Biochemist: The target is a nuclear transport factor 2 family protein from Paenibacillus: MEIQLSGMCGNSPKNKLAEDLAVALITGDTKTLTHLLTDDAAVELVGGERSPLSAVLEGSASVPELTALTVEHAISHGKIAAVSGNWVTRGGIRYAFSDHYTFATTKGTEVATARCYRIKLP

The starting binder is a 69-residue minibinder: SEFEEEMKEFEREFEEKLKKAKTEQQIINFFYKQWYRYEGRLFKGSGLTKEELAKLFVEEWEKVKEEKR

Folding the sequences together gives this model.
């Protein structure tokens, strides 16, 4: 699996955290998720389910393998972050994503909510 | 040891969560977070599945909640 990051997170810990969370959610990195999500975190797949932390961790342990993941943008301001990019499954199915996070506090060390747009591409 | 330090920290955090939790789901979230954070290491000797352990922690929280009534 190849991962290509945005290159935009320089001296911004909040942008880096947001980028890392997007990668962890998409690749199923449960250990990283335990560090970046609050206990009361909720992750919504827009058009699908809104999941509590326990369900997010269980689901992430069984995500399909990817051949490629690209993060195009990771930005933040105040309590809000947005991350966009695309990925390709082992079966050749392509997705675009746009994740929108709310940090628990303005320090931006943990995420309390995520709204994830995941769009299958032709 | 690293295990003893991690177990002490887990126990401290669980005691705090028992006091603060308002719902069963909050206990479940806490347990699964600890399970994946430590990759199950703290619970290897129990002989219990992840699901069985979650149930036990919820039961302990329920006892503490009933005692406060």
């Amino acid at each position: 699996m190849e991962i290509q990051l945005s290159g935009m997170c320089g001296n911004s810990p909040k942008n880096k955290l947001a980028e890392d969370l997007a990668v962890a959610l998409i690749t199923g990195d449960t250990k990283t998720l335990t560090h970046l999500l609050t206990d009361d975190a909720a992750v919504e797949l827009v058009g699908g389910e809104r999941s509590p932390l326990s369900a997010v961790l269980e689901g992430s342990a069984s995500v399909p393998e990817l051949t490629a993941l690209t993060v195009e943008h990771a930005i933040s301001h105040g309590k809000i972050a947005a991350v966009s990019g695309n990925w390709v499954t082992r079966g050749g199915i392509r997705y675009a994503f746009s994740d929108h996070y709310t940090f628990a506090t303005t320090k931006g060390t943990e995420v309390a909510t995520a709204r994830c747009y995941r769009i299958k591409l032709p | 040891s690293e295990f003893e330090e991690e177990m002490k920290e887990f126990e401290r955090e669980f005691e705090e969560k028992l006091k603060k939790a308002k719902t069963e789901q909050q206990i479940i979230n806490f347990f699964y977070k600890q399970w994946y954070r430590y990759e199950g290491r703290l619970f290897k000797g129990s002989g219990l599945t992840k699901e069985e352990l979650a149930k036990l922690f919820v039961e302990e929280w329920e006892k503490v909640k009933e005692e406060k009534r």

Where do they meet?

Structural biologist: The binder's second helix lies across target residues including Thr34, Leu53, Ser54 and Leu57, flanked by the acidic Asp39 and Glu58. All structures and outcomes here are computed predictions, untested by experiment.

Biochemist: The first design combines K8R and E13L, at helix 1 positions without steady target contact, and I28K in helix 2, where Ile28 grazes target Ser54. Does it qualify as a predicted improvement?

Structural biologist: It qualifies; predicted binding goes up, and this becomes the parent sequence for further edits. Lys28 still only grazes that serine and the other two gain no contacts, so the interface doesn't explain the gain or single out an edit.

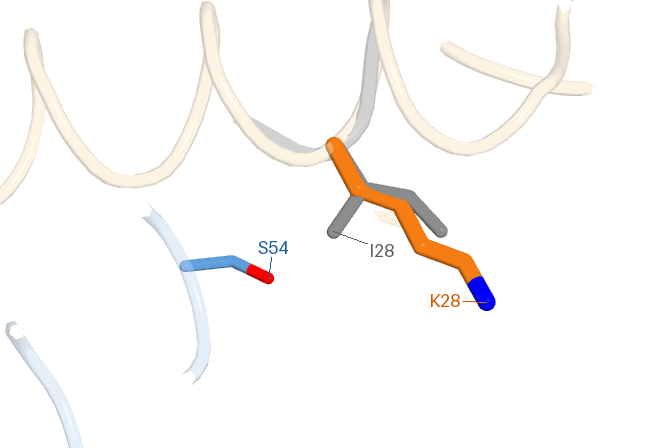
I28K beside target Ser54, with the old side chain gray, the new one orange and the target blue. Throughout, dashed lines are the polar contacts of just the one model drawn; the text goes by what most predictions agree on, which may be fewer bonds.

Biochemist: K28A shortens that lysine near target Ser54. Is it predicted to bind less well than the parent sequence?

Structural biologist: Yes, far less well, with no reliable placement on the target. So light a contact hardly explains that; perhaps a longer side chain, isoleucine or lysine, supports the binder's local structure.

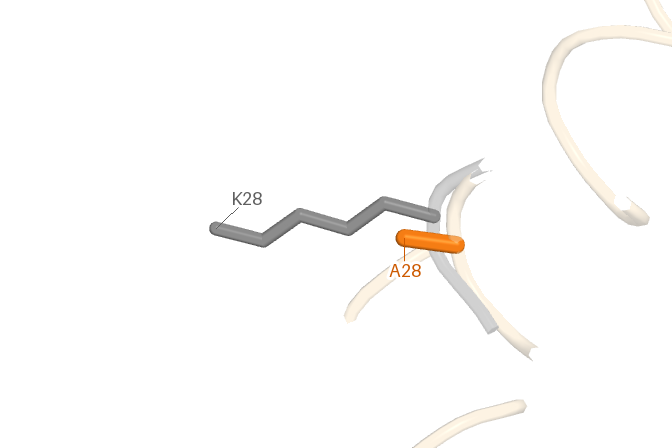
The binder's K28A edit.

Biochemist: Arg37 in helix 2 rests against target Thr34 and His35 and hydrogen-bonds to that threonine's backbone. Judge R37Q: does predicted binding drop?

Structural biologist: Yes, it drops. Gln37 keeps the packing but loses the bond, and binder Lys33 loses its own to the backbone of target Leu37. Glutamine probably lacks the necessary reach.

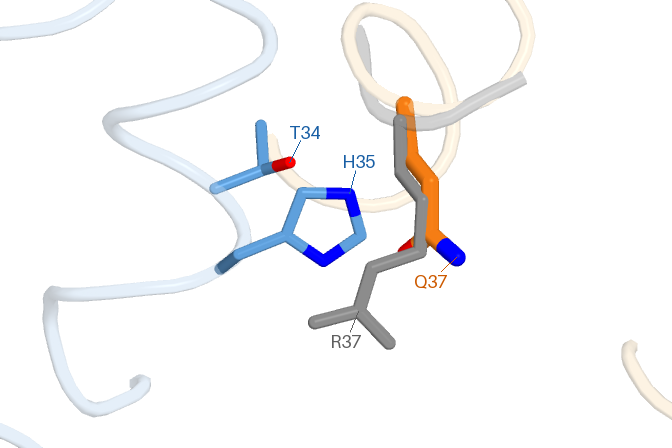
R37Q with target Thr34 and His35.

Biochemist: Tyr36 in helix 2 lies against target Thr30, Leu57 and Glu58, hydrogen-bonding to the glutamate. Does Y36W lose or gain predicted affinity?

Structural biologist: It loses a great deal, and no convincing complex forms. Tryptophan is bulkier and has no hydroxyl, so it may spoil both the fit and the bond.

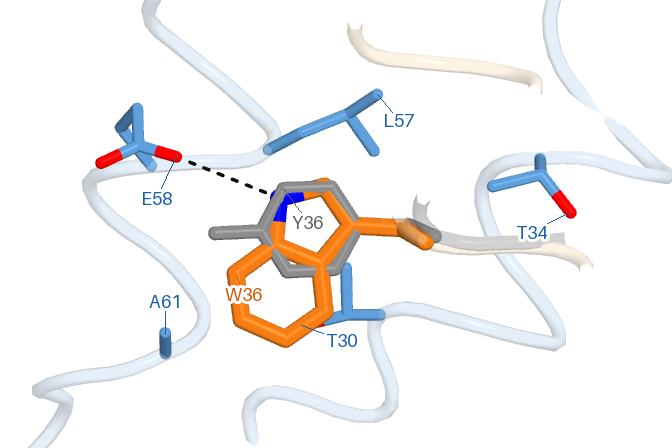
Y36W with target Thr30, Thr34, Leu57, Glu58 and Ala61.

Biochemist: Take F30H, Y32A and E66A together. In helix 2, Phe30 brushes target Asp39, and Tyr32 covers target Ser54 and Glu58; Glu66 in helix 3 has no stable contact. Does predicted binding improve?

Structural biologist: It doesn't; it falls sharply. His30 still brushes the aspartate, Ala32 reaches only the serine, and binder Lys33 loses a salt bridge to target Glu110. This design alone can't apportion the blame.

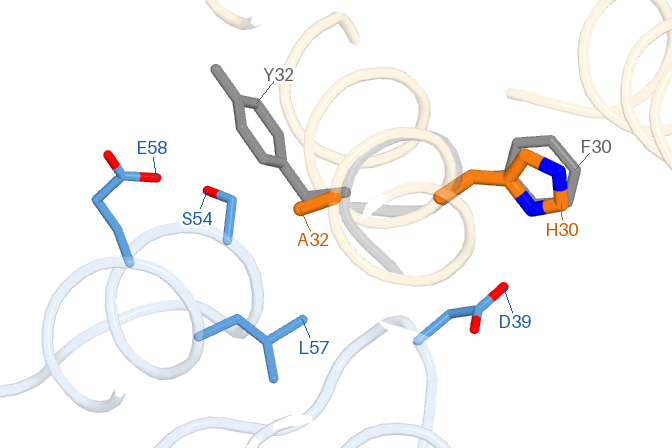
Y32A and F30H with target Asp39, Ser54, Leu57 and Glu58.

Biochemist: Is Y32A alone, removing the ring from target Ser54 and Glu58, expected to bind less well?

Structural biologist: Yes, less well. Ala32 no longer touches the glutamate, which may matter in this parent sequence. The triple fares worse, suggesting that F30H, E66A or both add harm there.

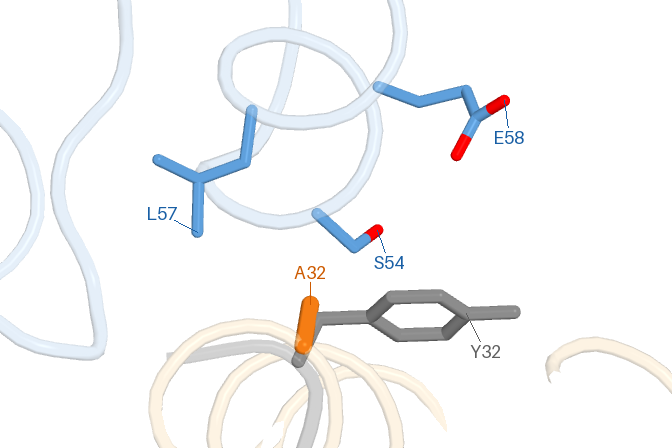
Y32A with target Ser54, Leu57 and Glu58.

Biochemist: Asn29 in helix 2 hydrogen-bonds to the backbones of target Asp39 and Ser54 and to that serine's side chain, while touching target Leu53. Does modelled binding drop with N29H?

Structural biologist: Yes, steeply, leaving the binder's position uncertain. Asparagine's small amide donates and accepts hydrogen bonds in a geometry that a ring probably can't copy.

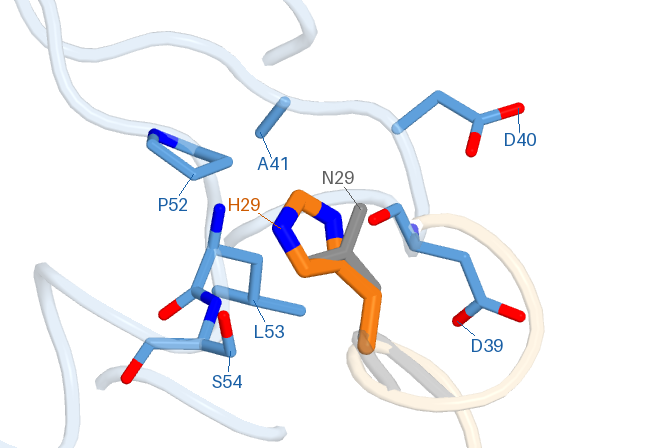
N29H overlaid on the parent's pose, near target Asp39, Leu53 and Ser54.

Biochemist: Does N29K, replacing the same link between target Asp39 and Ser54, lose or gain predicted affinity?

Structural biologist: It loses heavily, again without a dependable pose. Lysine is longer and its charged tip cannot accept hydrogen bonds, which also suggests a need for the compact amide.

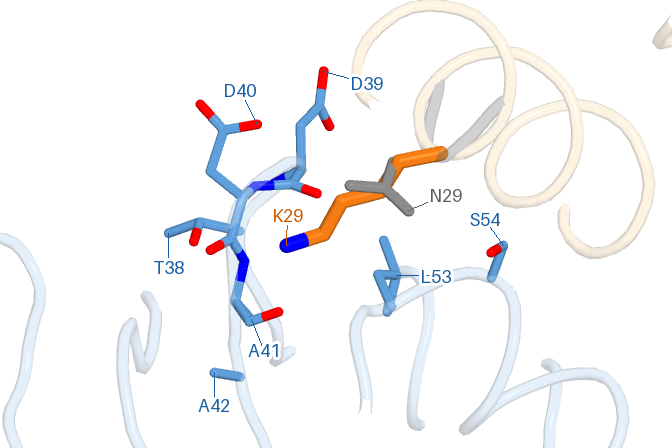
N29K overlaid on the parent's pose, near target Asp39, Asp40, Leu53 and Ser54.

Biochemist: F57Y and K65Q in helix 3, plus R69Q at the binder's end, change residues with no lasting target contact. Do they qualify as a predicted gain?

Structural biologist: They don't; computed binding is about flat, so the parent sequence stays. The new residues don't engage the target either, which is probably why.

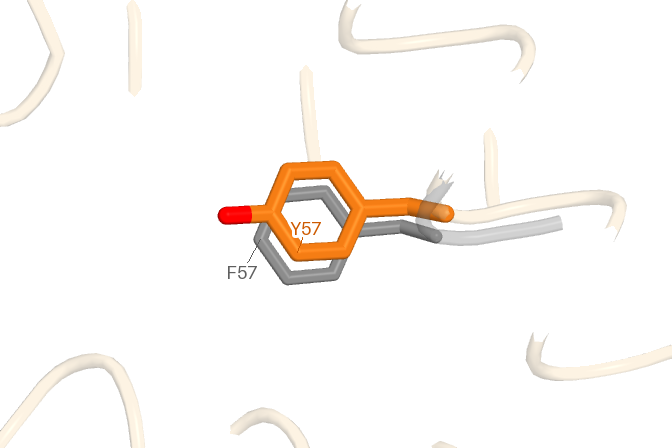
The binder's F57Y edit.

Biochemist: Gln34 sits in binder helix 2 without steadily touching the target. Is Q34W predicted to bind less well?

Structural biologist: No, better, and it joins the parent sequence. Trp34 makes no steady contact either, but binder Arg37 gains another hydrogen bond to target Thr34. Meanwhile binder Lys33 loses its bond to the backbone of target Leu37, and binder Glu39 its salt bridge to target Lys31. The large ring may act indirectly, adjusting how the helix sits.

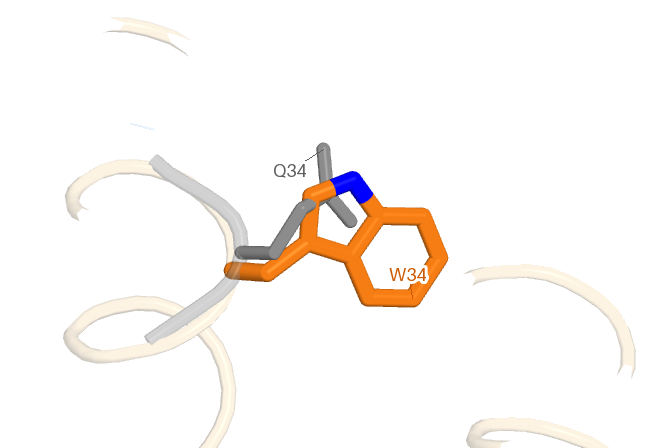
The binder's Q34W edit.

Biochemist: Leu56 in helix 3 also lacks a regular target partner. Judge L56A: does predicted binding drop?

Structural biologist: No, it holds roughly steady, and the edit isn't kept. Ala56 stays out of the interface, where the leucine seems to contribute little.

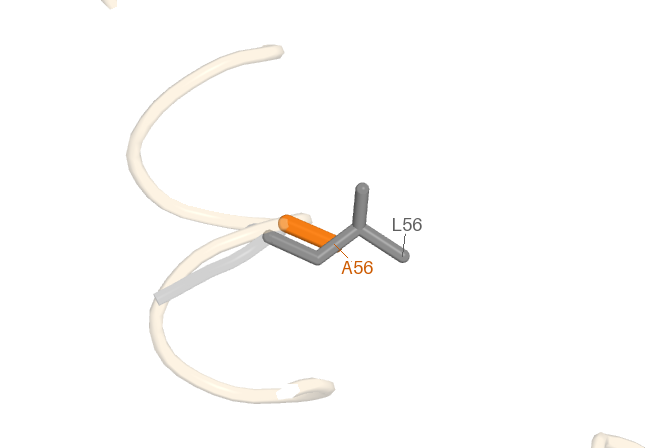
The binder's L56A edit.

Biochemist: Lys33 in helix 2 now lies against target Thr34 and Leu53 and forms a salt bridge with target Asp39. Does K33Y lose or gain computed affinity?

Structural biologist: It loses a lot, and no trustworthy binding arrangement emerges. A neutral, rigid ring gives up the charge pairing and may crowd the site.

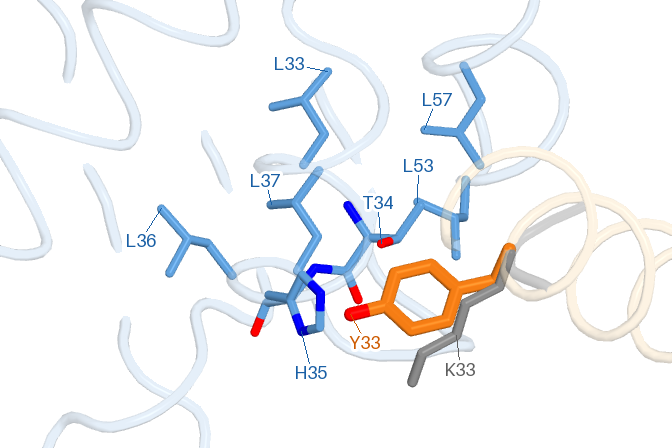
K33Y overlaid on the parent's pose, near target Thr34, Leu37 and Leu53.

Biochemist: Y32W enlarges the binder's ring over target Ser54 and Glu58. Does it count as a predicted improvement?

Structural biologist: It doesn't; modelled binding goes far down. Yet Trp32 keeps both contacts, reaches target Leu57 and hydrogen-bonds to the glutamate, while binder Lys33 regains its bond to target Leu37. These added contacts don't explain the loss.

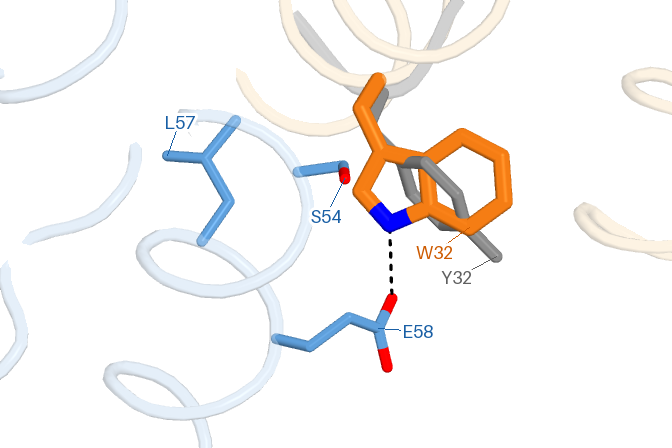
Y32W with target Ser54, Leu57 and Glu58.

Biochemist: Consider K33H, Y36N and K50R. Binder Lys33 pairs with target Asp39, binder Tyr36 meets target Thr30, Leu57 and Glu58, and Lys50 in helix 3 pairs with that glutamate. Is weaker binding predicted?

Structural biologist: Yes, much weaker, with no clear placement. Losing both a dependable positive charge and the tyrosine's packing is a plausible cause, though the edits can't be separated.

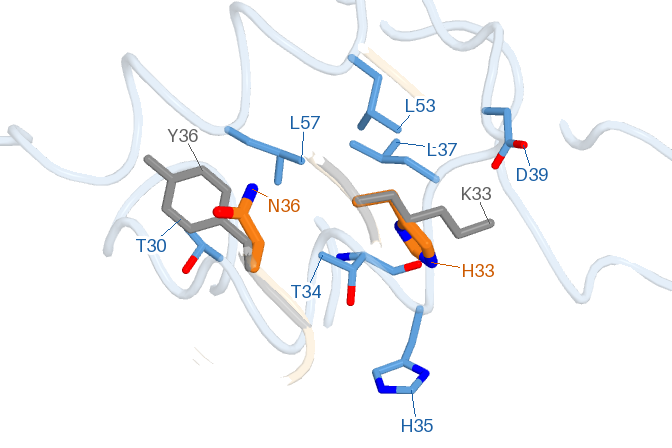
K33H and Y36N overlaid on the parent's pose, near target Thr30, Thr34, Asp39 and Leu57.

Biochemist: K17I in helix 1, with N29Y and K33R, changes three binder residues that bond to target Asp39. Does expected binding drop?

Structural biologist: Yes, severely, and the complex is uncertain. Arginine keeps its position's charge, but isoleucine cannot form a salt bridge and tyrosine lacks the amide. Together they probably disrupt the network around that aspartate.

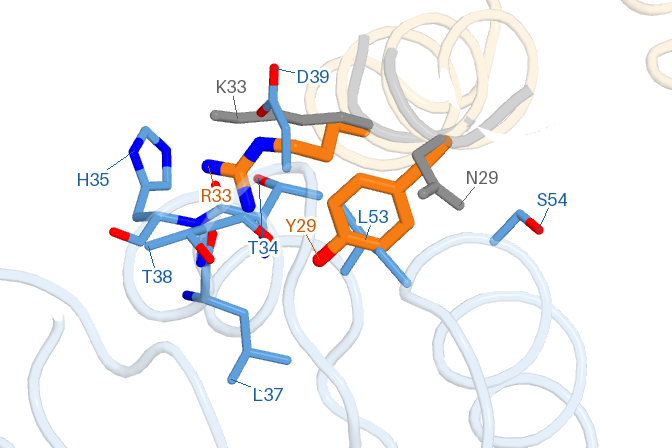
N29Y and K33R overlaid on the parent's pose, near target Thr34, Asp39, Leu53 and Ser54.

Biochemist: With Trp34 in the parent sequence, binder Tyr32 still rests on target Ser54 and Glu58. Does Y32A lose or gain predicted affinity here?

Structural biologist: It gains, and is kept. Ala32 touches only the serine, binder Lys33 leaves target Leu53, and binder Glu51 is no longer near target Glu58. Relief of that repulsion may help. The two parents differ only by Q34W, so the effect of Y32A appears to depend on it.

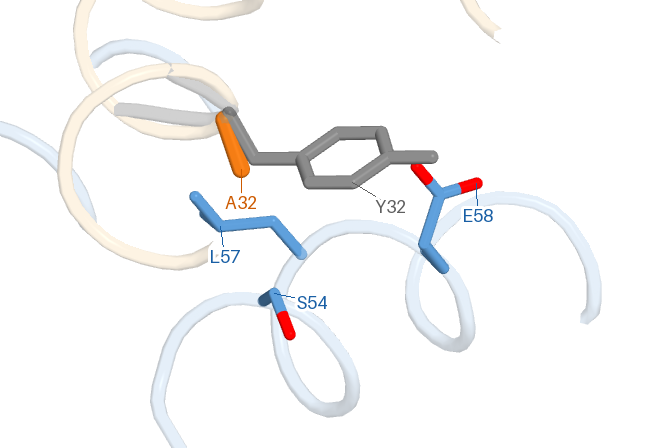
Y32A with target Ser54, Leu57 and Glu58.

Biochemist: Which design is best overall?

Structural biologist: The one carrying K8R, E13L, I28K, Y32A and Q34W, predicted to bind far better than the start, with a confidently modelled interface: SEFEEEMREFERLFEEKLKKAKTEQQIKNFFAKWWYRYEGRLFKGSGLTKEELAKLFVEEWEKVKEEKR

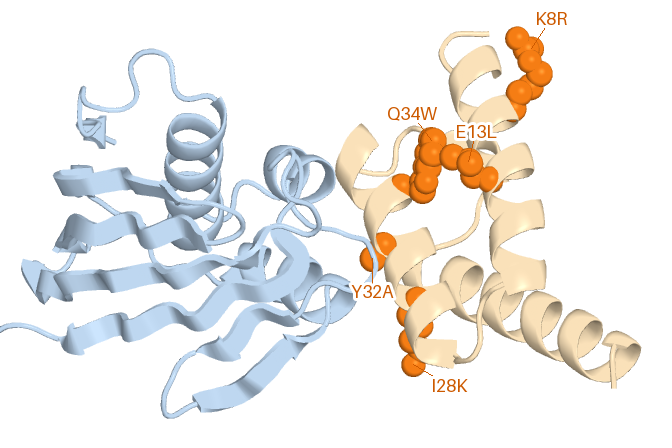
The final complex, with the target pale blue, the binder pale orange and side chains changed from the start as orange spheres.

Biochemist: What does this target want from a binder?

Structural biologist: The predictions favor a second helix with a compact amide, Asn29, linking target Asp39 and Ser54, and a flexible positive charge, Lys33, beside that aspartate. Binder Tyr36 supplies a ring for target Thr30 and Leu57 and a hydroxyl for target Glu58, while the long Arg37 hydrogen-bonds to target Thr34.

Around them, binder Lys17 and Lys50 pair with target Asp39 and Glu58 respectively, and binder Gln25 bonds to target Ser54, though none is tested alone. Tryptophan is favored at binder position 34, and alanine at 32 only alongside it. In the binder, the predictions argue against alanine at 28, larger residues at 29, tyrosine at 33, tryptophan at 32 or 36, and glutamine at 37.